Target, the ribosomal processing cysteine protease Prp from Eubacteriales: MINVIIRKDKNGNYSDFSVSGHAGFAQAVNSDKDLVCASVSVLVINTINALEKLTDIGMKVDSDEKKGVIECKFSDIPNESEKVLVDAMVLGISSIESEYGTRFCRLRFEEV

Starting binder, a nanobody (VHH) of 112 residues: EVQLVESGGGLVQAGGSLRLSCVASGITISNSLLAWYRQPPGNERDWVATILKSSTKYADSVKGRFTVSRDNAKNTLYLQMNSLEPEDTATYYCWDNFRTIWGQGTLVTVSS

Backbone model:
């Protein structure tokens, strides 16, 4: 199961997000888990890359491939363009959760 | 035009219940990241609850007393507030994250 946590401040601005879970449980017969993990990973990595390459937001990205954890923390309040990029990631992950069920992907929100 | 319009606020005695509504027009809210916030008199706006699809999250101060829900057929977000306390007195706002729009607010006053 992939867990995605989106953290927001009191005004609704994105503060950080984290992605964790079992990304390497792969058997040829159980390809749905691999498909969900790959889909979430592409969304998250593309979003981080887009923020880094297309915007000037201050952010810190920490990853641990062995634990399957990616964390991204913003040092600035995202502007409109940066917010739209994160919104797109959240929308995509929400769609994956709906399509495959919460047994494979779970999206949660927290206040910081 | 895109609008969020809150209603259902009013004066209620401690221990009472209210149900707030937020009717959306010009957009479909079924896939949006929606939230309730409240602003107590003279204080900062505080997060209350968030909903995306069937996933919900609550501030600790309201957990177990408040329930956020959505009626897609009526394009309406709800906040059921039970066991109200004077500390719940605030102007309540609905928020659509993806569209970056606030409602106008509805005042809730809880008397002791």
């Amino acid at each position: 199961m992939i867990n995605v946590i989106i953290r927001k401040d009191k005004n609704g601005n994105y503060s950080d997000f984290s992605v964790s879970g079992h990304a390497g449980f792969a058997q040829a017969v159980n390809s749905d888990k691999d498909l969900v993990c790959a889909s979430v990973s592409v969304l998250v990595i593309n979003t981080i890359n887009a923020l880094e390459k297309l915007t000037d937001i201050g952010m810190k990205v920490d990853s641990d491939e062995k634990k399957g954890v990616i964390e991204c923390k913003f040092s600035d309040i995202p502007n409109e363009s940066e917010k739209v990029l994160v919104d797109a990631m959240v929308l995509g992950i929400s769609s994956i959760e709906s399509e495959y069920g919460t047994r494979f992907c779970r999206l949660r929100f927290e206040e910081v | 035009e895109v609008q969020l319009v809150e209603s259902g606020g009013g004066l209620v005695q401690a221990g009472g219940s209210l149900r707030l509504s937020c009717v959306a027009s010009g957009i479909t809210i079924s896939n949006s990241l929606l939230a309730w916030y409240r602003q107590p008199p003279g204080n900062e706006r505080d997060w209350v609850a968030t909903i995306l699809k069937s996933s919900t999250k609550y501030a600790d101060s309201v957990k177990g007393r408040f329930t956020v829900s959505r009626d897609n057929a009526k394009n309406t977000l709800y906040l059921q507030m039970n066991s109200l306390e004077p500390e719940d007195t605030a102007t309540y706002y609905c928020w659509d994250n993806f569209r970056t729009i606030w409602g106008q607010g509805t005042l809730v006053t809880v008397s002791s």

The site on Prp combined a helical surface, from Lys83 to Ser98, with strand residues Lys8 and Leu107 to Glu111 and loop residues between Lys10 and Tyr14. Both chains are numbered sequentially, without an antibody numbering scheme. Every structure and binding outcome here was computed, and none was measured.

## Trial 1: T56I/K57S

The first swaps replaced Thr56 and Lys57 in the binder's CDR2. The starting design had no reliable pose, so neither residue had known contacts. The sequence containing T56I/K57S was predicted to bind far more tightly and became the running best.

Ser57 packed against the target's Phe109 and hydrogen-bonded to its backbone, while Ile56 made no lasting contact. A short polar side chain may have let CDR2 approach the strand, though the swaps were not tested separately.

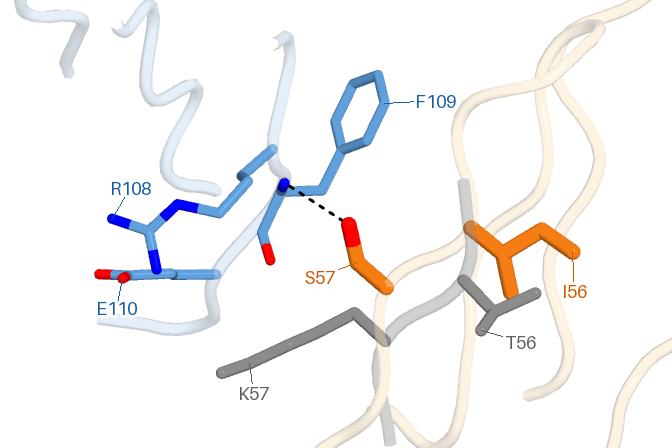
T56I/K57S near the target's Arg108, Phe109 and Glu110, with old side chains in gray, new ones in orange and target residues in blue. Throughout, dashed lines are the polar contacts of just the one model drawn; the text counts only contacts that most of the models share.

## Trial 2: L33I

Leu33, in the binder's CDR1, rested against the target's Phe109. With L33I, predicted affinity fell, and the swap was dropped.

Ile33 still touched Phe109. The binder's Trp102 gained contact with the target's Asn11, while its Ser55 stopped packing on Leu107. Branching nearer the backbone may have disturbed the fit, but the contacts offer no clear explanation.

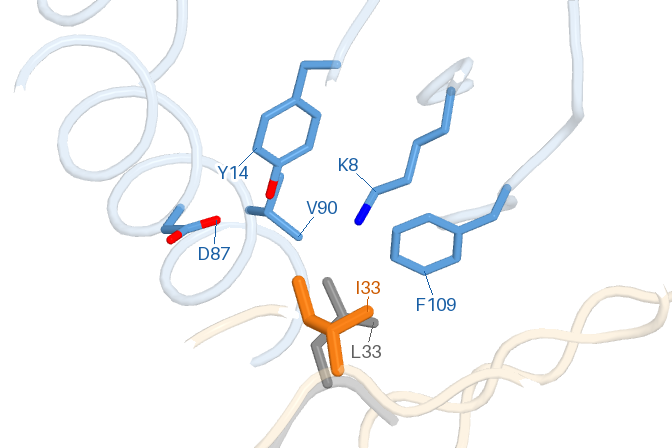
L33I with the target's Lys8, Tyr14, Asp87, Val90 and Phe109.

## Trial 3: S57D

This swap put an acid at CDR2 position 57, where serine packed on the target's Phe109 and bonded to its backbone. Computationally, the binder carrying S57D bound comparably to the running best, which kept its serine.

Asp57 preserved both interactions and added packing and a salt bridge with the target's Arg108. The binder's Ser55 traded packing on Leu107 for a bond to its backbone. The cost of stripping water from the new charge may have cancelled the bridge's benefit.

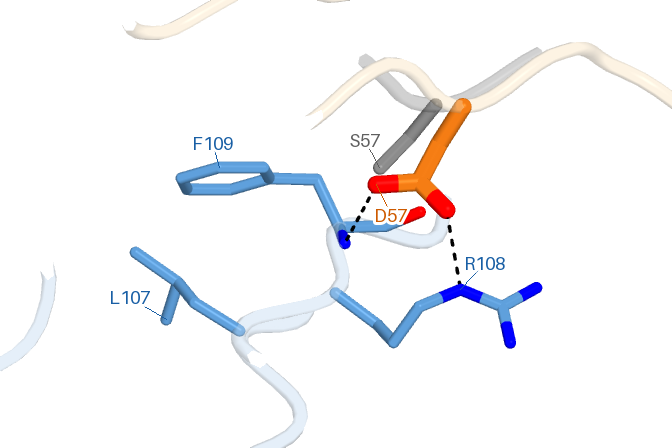
S57D beside the target's Leu107, Arg108 and Phe109.

## Trial 4: K53Y/S57T

In CDR2, Lys53 hydrogen-bonded to the target's Ser95, and Ser57 held the target's Phe109. In the K53Y/S57T variant, the binder's modelled hold was far weaker, so neither swap was kept.

Thr57 reproduced the serine's contacts, whereas Tyr53 lost the Ser95 bond and lay against the target's Ser94. The binder's Ser55 again exchanged packing on Leu107 for a backbone bond. Replacing a flexible lysine with a rigid ring seems the likelier cause, although threonine's extra methyl could have contributed.

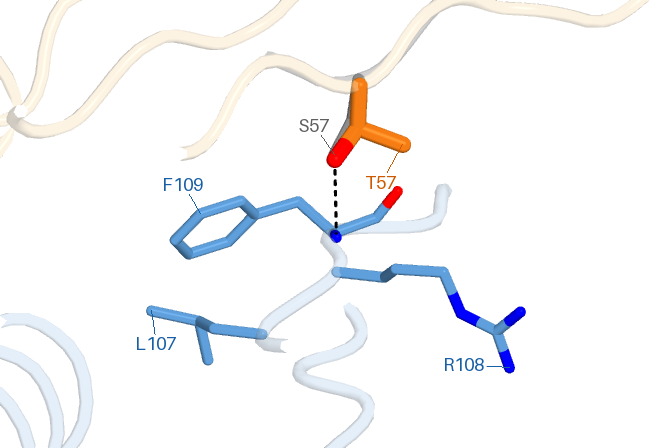
S57T next to the target's Leu107, Arg108 and Phe109.

## Trial 5: T28N/T100S

Thr28 in CDR1 had no regular contact with the target, and Thr100 in CDR3 only grazed the target's Lys83. Introduced into the running best, T28N/T100S produced no net change in predicted binding and was set aside.

Asn28 stayed clear of the target, and Ser100 still just brushed Lys83. The binder's Leu52 gained packing on Val90 and its Phe98 backbone bonded to Lys83, to no evident benefit. Similar polar residues were probably interchangeable at these peripheral positions.

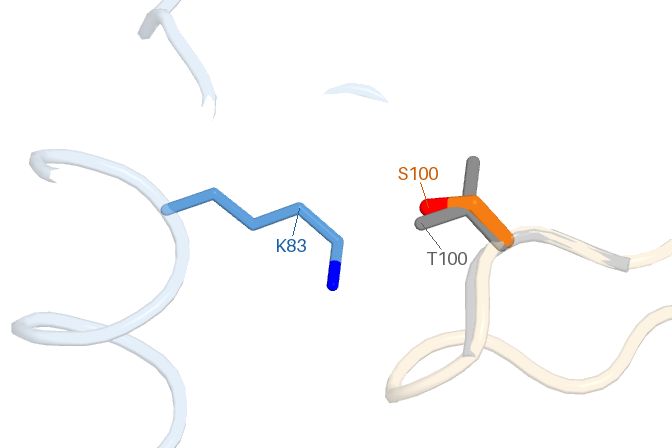
T100S and the target's Lys83.

## Trial 6: S54N/F98Y

Ser54 in CDR2 hydrogen-bonded to the target's Glu97, while Phe98 in CDR3 lay on the target's Asp87 and Leu91. With S54N/F98Y, recognition of the target was predicted to deteriorate sharply, and the pair was discarded.

No dependable pose emerged. Tyrosine's hydroxyl may have been hard to accommodate against the helix, or the larger asparagine may have upset CDR2; this trial could not distinguish the two.

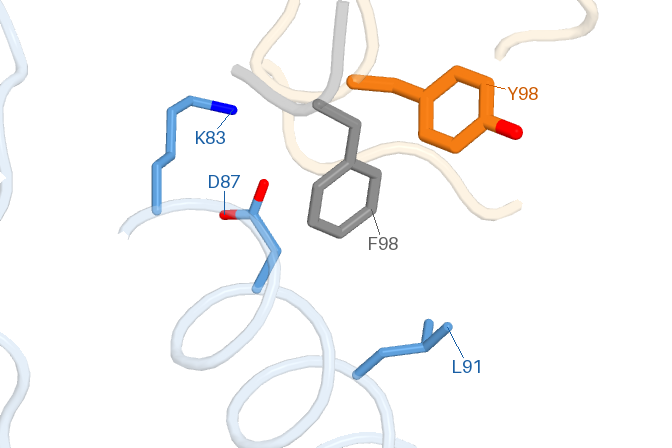
F98Y laid onto the earlier design's pose, with the target's Lys83, Asp87 and Leu91.

## Trial 7: L52I/N97D

Leu52 in CDR2 touched the target's Ser94 and Phe109. Asn97 in CDR3 hydrogen-bonded to the target's Lys8, Tyr14 and Asp87, and through its backbone to Lys83. The sequence containing L52I/N97D was predicted to bind much more tightly and became the running best.

Ile52 kept the leucine's contacts and also reached Leu91. Asp97 retained the backbone bond and formed salt bridges with Lys8 and Lys83, despite sitting near the like-charged Asp87. The binder's Lys53 settled against Ser94 and Ser95, its Ser55 switched a hydrogen bond from Glu97 to the Leu107 backbone, and its Trp47 lost a backbone bond to Glu111. Fuller hydrophobic packing and charge pairing could both have helped, and neither can be credited alone.

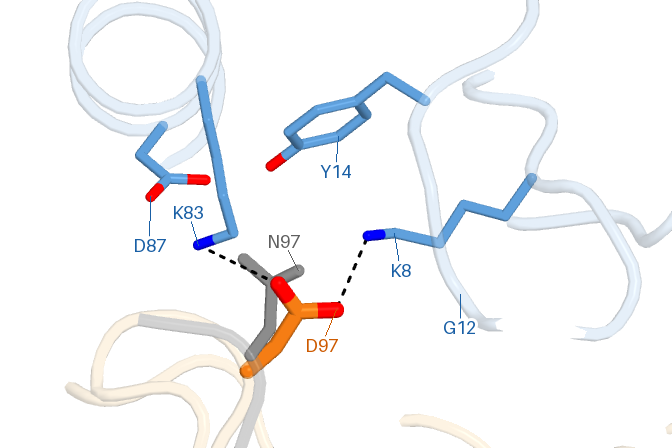
N97D among the target's Lys8, Gly12, Tyr14, Lys83 and Asp87.

## Trial 8: S54T

By now the binder's Ser54 only skimmed the target's Glu97 and Ser98. With S54T, predicted affinity held steady, and serine stayed.

Thr54 touched the same residues just as lightly, and the binder's Trp47 regained its backbone bond to Glu111. This edge of the interface apparently had room for a methyl group but little use for one.

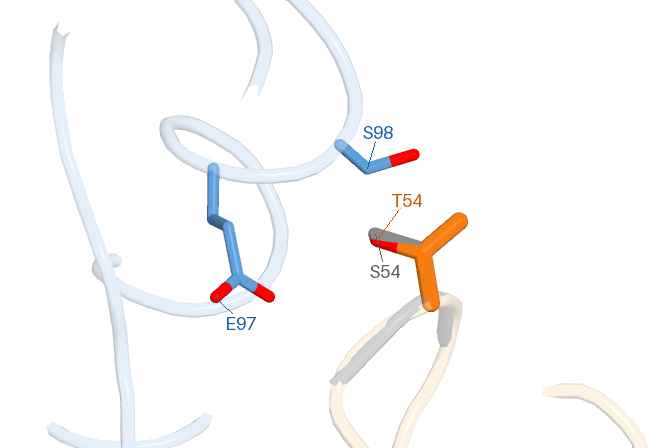
S54T near the target's Glu97 and Ser98.

## Trial 9: S55Y

Ser55 in CDR2 packed on the target's Leu107 and hydrogen-bonded to its backbone. Computationally, the binder carrying S55Y bound very unfavorably compared with the running best, and it was not kept.

The variant could not be placed on the target with confidence. A short hydroxyl side chain suits a close approach to a strand's backbone, and tyrosine was probably too bulky to preserve that arrangement.

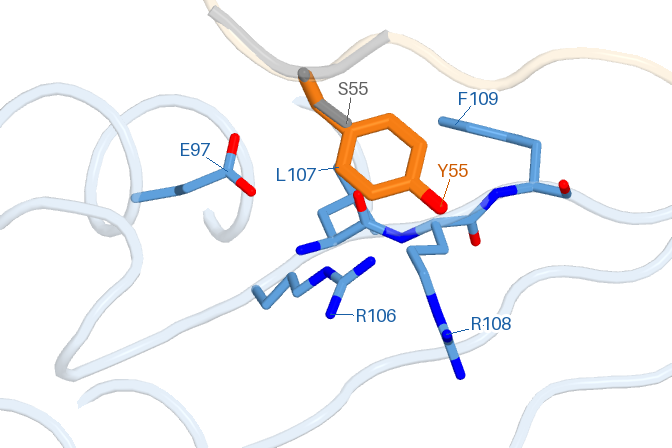
S55Y laid onto the earlier design's pose, with the target's Glu97, Arg106, Leu107, Arg108 and Phe109.

## Trial 10: S54N/S55L

These swaps replaced neighboring CDR2 serines: Ser54, lightly touching the target's Glu97 and Ser98, and Ser55, bonded to the backbone of the target's Leu107. In the S54N/S55L variant, the binder's computed hold was weaker, and the running best stood.

Asn54 made no consistent contact. Leu55 packed against Glu97, Leu107 and Phe109 but lacked the backbone bond. The binder's Trp47 bonded to Glu111, while its Asp46 came close to that same acid. Broader packing seemingly did not repay the lost bond, though Asn54 or charge repulsion may share the blame.

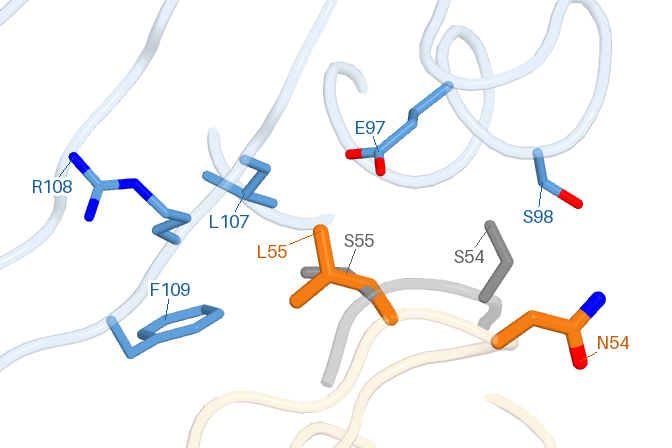
S54N/S55L with the target's Glu97, Ser98, Leu107, Arg108 and Phe109.

## Trial 11: T100D

In the running best, Thr100 of CDR3 leaned on the target's Lys83. Introducing T100D produced a gain in predicted binding, and this variant became the running best.

Asp100 itself had no steady partner. The new contacts lay elsewhere: the binder's framework residue Glu44 formed a salt bridge with the target's Lys10, and its Trp95 packed on Gly12. The effect therefore looked indirect, perhaps a small shift in pose or a longer-range attraction to the target's lysines.

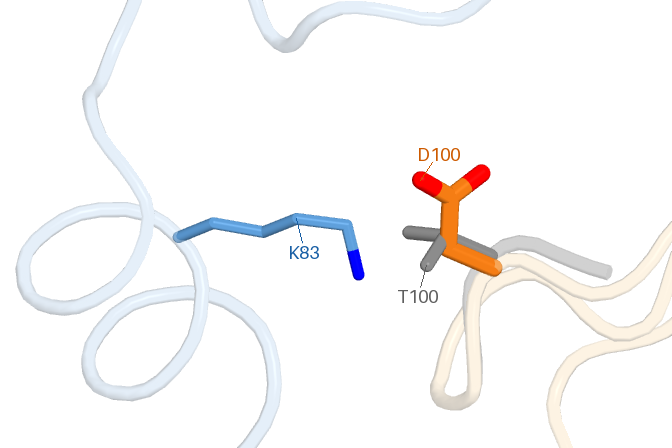
T100D and the target's Lys83.

## Trial 12: S54V/D97P

The binder's Ser54 had only glancing contact with the target's Glu97 and Ser98, while its Asp97 paired with Lys8 and Lys83. With S54V/D97P, recognition was predicted to deteriorate severely, and both swaps were dropped.

The model found no convincing pose. Proline removes the charge and constrains the backbone, which had also bonded to Lys83. Because threonine, shaped much like valine, had been tolerated at position 54, proline was the stronger suspect.

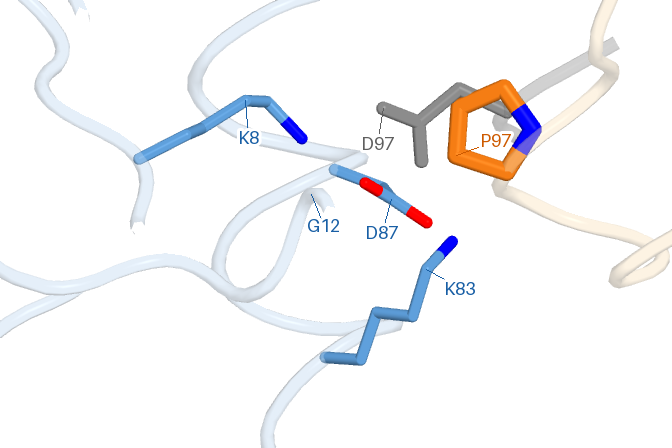
D97P laid onto the earlier design's pose, with the target's Lys8, Gly12, Lys83 and Asp87.

## Trial 13: D97E

This swap lengthened the CDR3 acid that bridged the target's Lys8 and Lys83 by a single carbon. The sequence containing D97E was predicted to bind far more loosely, so aspartate remained.

The binder's Glu97 lost both salt bridges and instead hydrogen-bonded to the target's Ser94, farther along the helix. Its Glu44 also lost contact with Lys10. The binder had apparently shifted, suggesting that the lysines favored an acid of a particular reach.

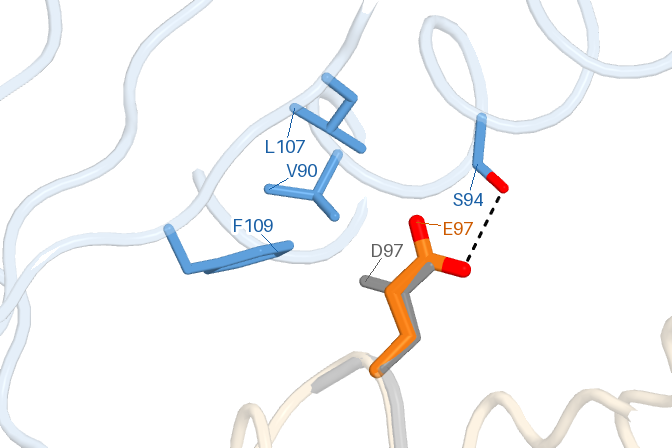
D97E, with the old binder laid onto the new pose, near the target's Val90, Ser94, Leu107 and Phe109.

## Trial 14: L33Y/I56T

Leu33 in CDR1 packed on the target's Phe109, and Ile56 in CDR2, returned here to its original threonine, had no stable contact. With L33Y/I56T, predicted affinity fell steeply, and the running best was unchanged.

No trustworthy pose was obtained. Together with the loss for isoleucine at position 33, this suggested a space fitted to leucine. The reversion may also have mattered, since Ile56 could have supported CDR2 without touching the target.

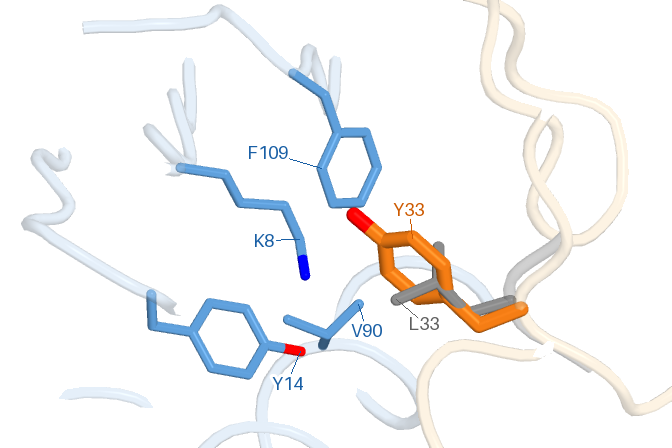
L33Y laid onto the earlier design's pose, with the target's Lys8, Tyr14, Val90 and Phe109.

## Trial 15: T50L/S55Q

In CDR2, Thr50 touched the target's Phe109. Ser55 packed on the target's Leu107, bonded to its backbone, and now used its own backbone to bond to Glu97. Computationally, the binder carrying T50L/S55Q bound much less favorably than the running best and was rejected.

Leu50 reached Lys8 as well as Phe109, but Gln55 merely packed on Glu97. The binder's Phe98 gained contact with Val90, while Glu44 lost its bridge to Lys10, Ile52 left Leu91 and Lys53 left Ser98. The larger side chains may have pried the surfaces apart.

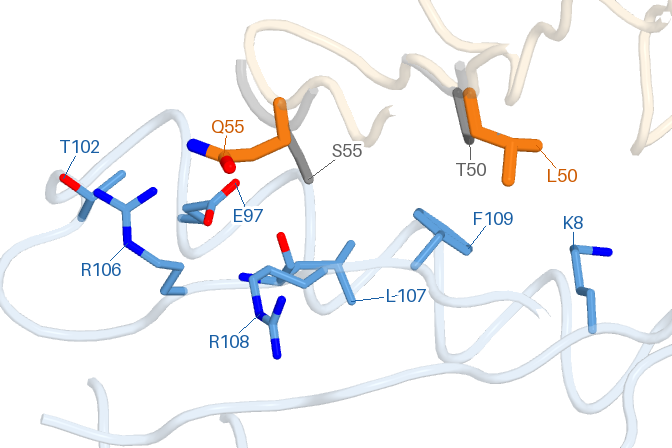
T50L/S55Q with the target's Lys8, Glu97, Thr102, Arg106, Leu107, Arg108 and Phe109.

## Trial 16: I52D

Ile52 in CDR2 sat against the target's Leu91, Ser94 and Phe109. In the I52D variant, the binder's predicted hold was drastically weaker, and isoleucine was retained.

The complex no longer had a well-defined pose. Aspartate would have brought an unpaired charge into a largely hydrophobic patch and removed packing between helix and strand, which probably explains the loss.

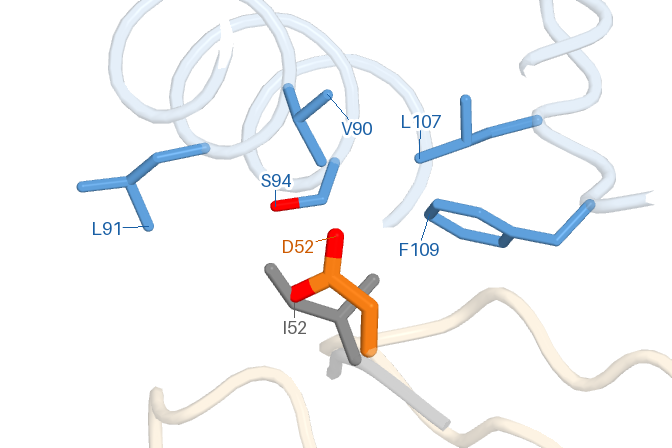
I52D laid onto the earlier design's pose, with the target's Val90, Leu91, Ser94, Leu107 and Phe109.

## Trial 17: D97S/F98L

These adjacent CDR3 swaps replaced Asp97, partner of the target's Lys8 and Lys83, and Phe98, which covered the target's Asp87 and Leu91. Introduced into the running best, D97S/F98L produced a large loss in predicted binding and was not carried forward.

The binder's placement became uncertain. Serine cannot form salt bridges and leucine offers less surface than an aromatic ring, so either swap could have loosened CDR3.

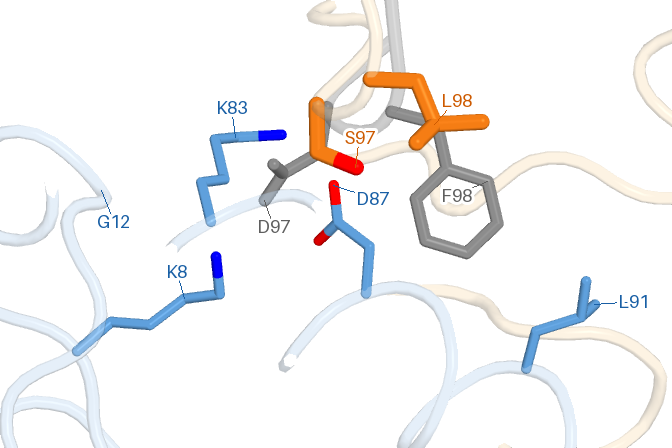
D97S/F98L laid onto the earlier design's pose, with the target's Lys8, Gly12, Lys83, Asp87 and Leu91.

## Trial 18: S55G/S57M

The binder's Ser55 and Ser57 hydrogen-bonded to the target's backbone at Leu107 and Phe109, respectively. With S55G/S57M, recognition was expected to deteriorate greatly, and both serines stayed.

The prediction gave no settled pose. Neither replacement has a hydroxyl, glycine adds flexibility and methionine adds bulk, so CDR2 plausibly lost its alignment with the strand.

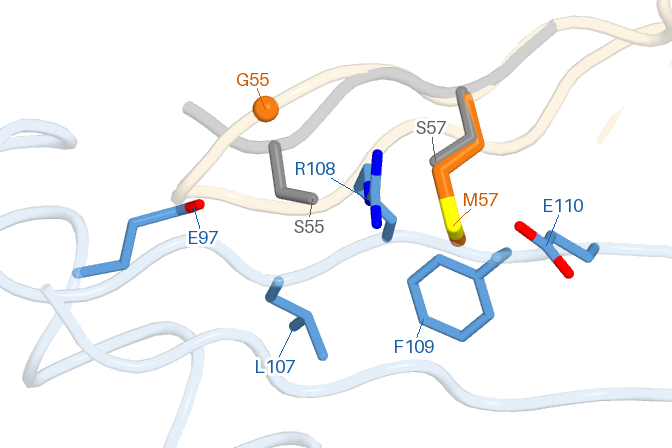
S55G/S57M laid onto the earlier design's pose, with the target's Glu97, Leu107, Arg108, Phe109 and Glu110.

## Trial 19: S57N/F98A

Ser57 in CDR2 packed on and bonded to the target's Phe109, and Phe98 in CDR3 rested on the target's Asp87 and Leu91. The sequence containing S57N/F98A was predicted to bind far more loosely and was discarded.

Again there was no reliable pose. Aspartate, similar in size to asparagine, had been tolerated at position 57, which points toward the missing ring at position 98 without proving it responsible.

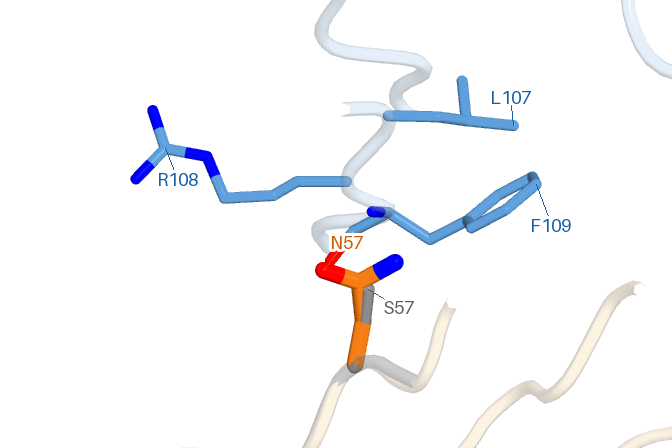
S57N laid onto the earlier design's pose, with the target's Leu107, Arg108 and Phe109.

## The final design

The best design overall came from trial 11 and carried L52I/T56I/K57S/N97D/T100D. It had a confidently modelled interface and was predicted to bind far better than the start.

Final sequence: EVQLVESGGGLVQAGGSLRLSCVASGITISNSLLAWYRQPPGNERDWVATIIKSSISYADSVKGRFTVSRDNAKNTLYLQMNSLEPEDTATYYCWDDFRDIWGQGTLVTVSS

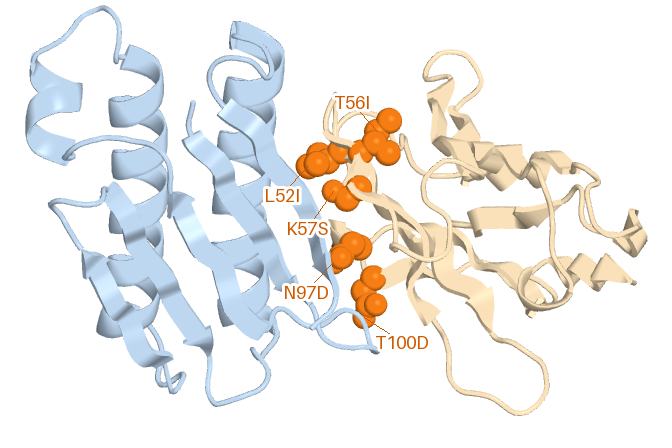
The whole final complex, with the target in pale blue, the binder in pale orange and the side chains that differ from the start as orange spheres.

## What the target wants

The predictions favored a close fit around the target's Phe109, supplied by the binder's Leu33, Trp47, Thr50, Ile52 and Ser57. Leucine was preferred at 33, and a hydrophobic side chain at 52, where isoleucine also reached Leu91. Along the target's strand, short polar residues at binder positions 55 and 57 bonded to the backbone of Leu107 and Phe109. Serine suited both, and aspartate did about as well at 57.

On the target's helix, the favored designs kept Lys53 against Ser94, Ser95 and Ser98, and Phe98 against Asp87 and Leu91, though these binder positions were only changed alongside others. The target's lysines were best met by acids: Asp97 for Lys8 and Lys83, and Glu44 for Lys10. Aspartate at 100 helped without a steady contact, while binder positions 28 and 54 accepted asparagine and threonine, respectively.

The predictions argued against a charge at 52, bulk at 55 and a longer acid at 97. Every variant that gave up Asp97 or Phe98 also fared far worse. Extra contacts alone were a poor guide, particularly when they came at the expense of the hydrogen bonds to the target's strand.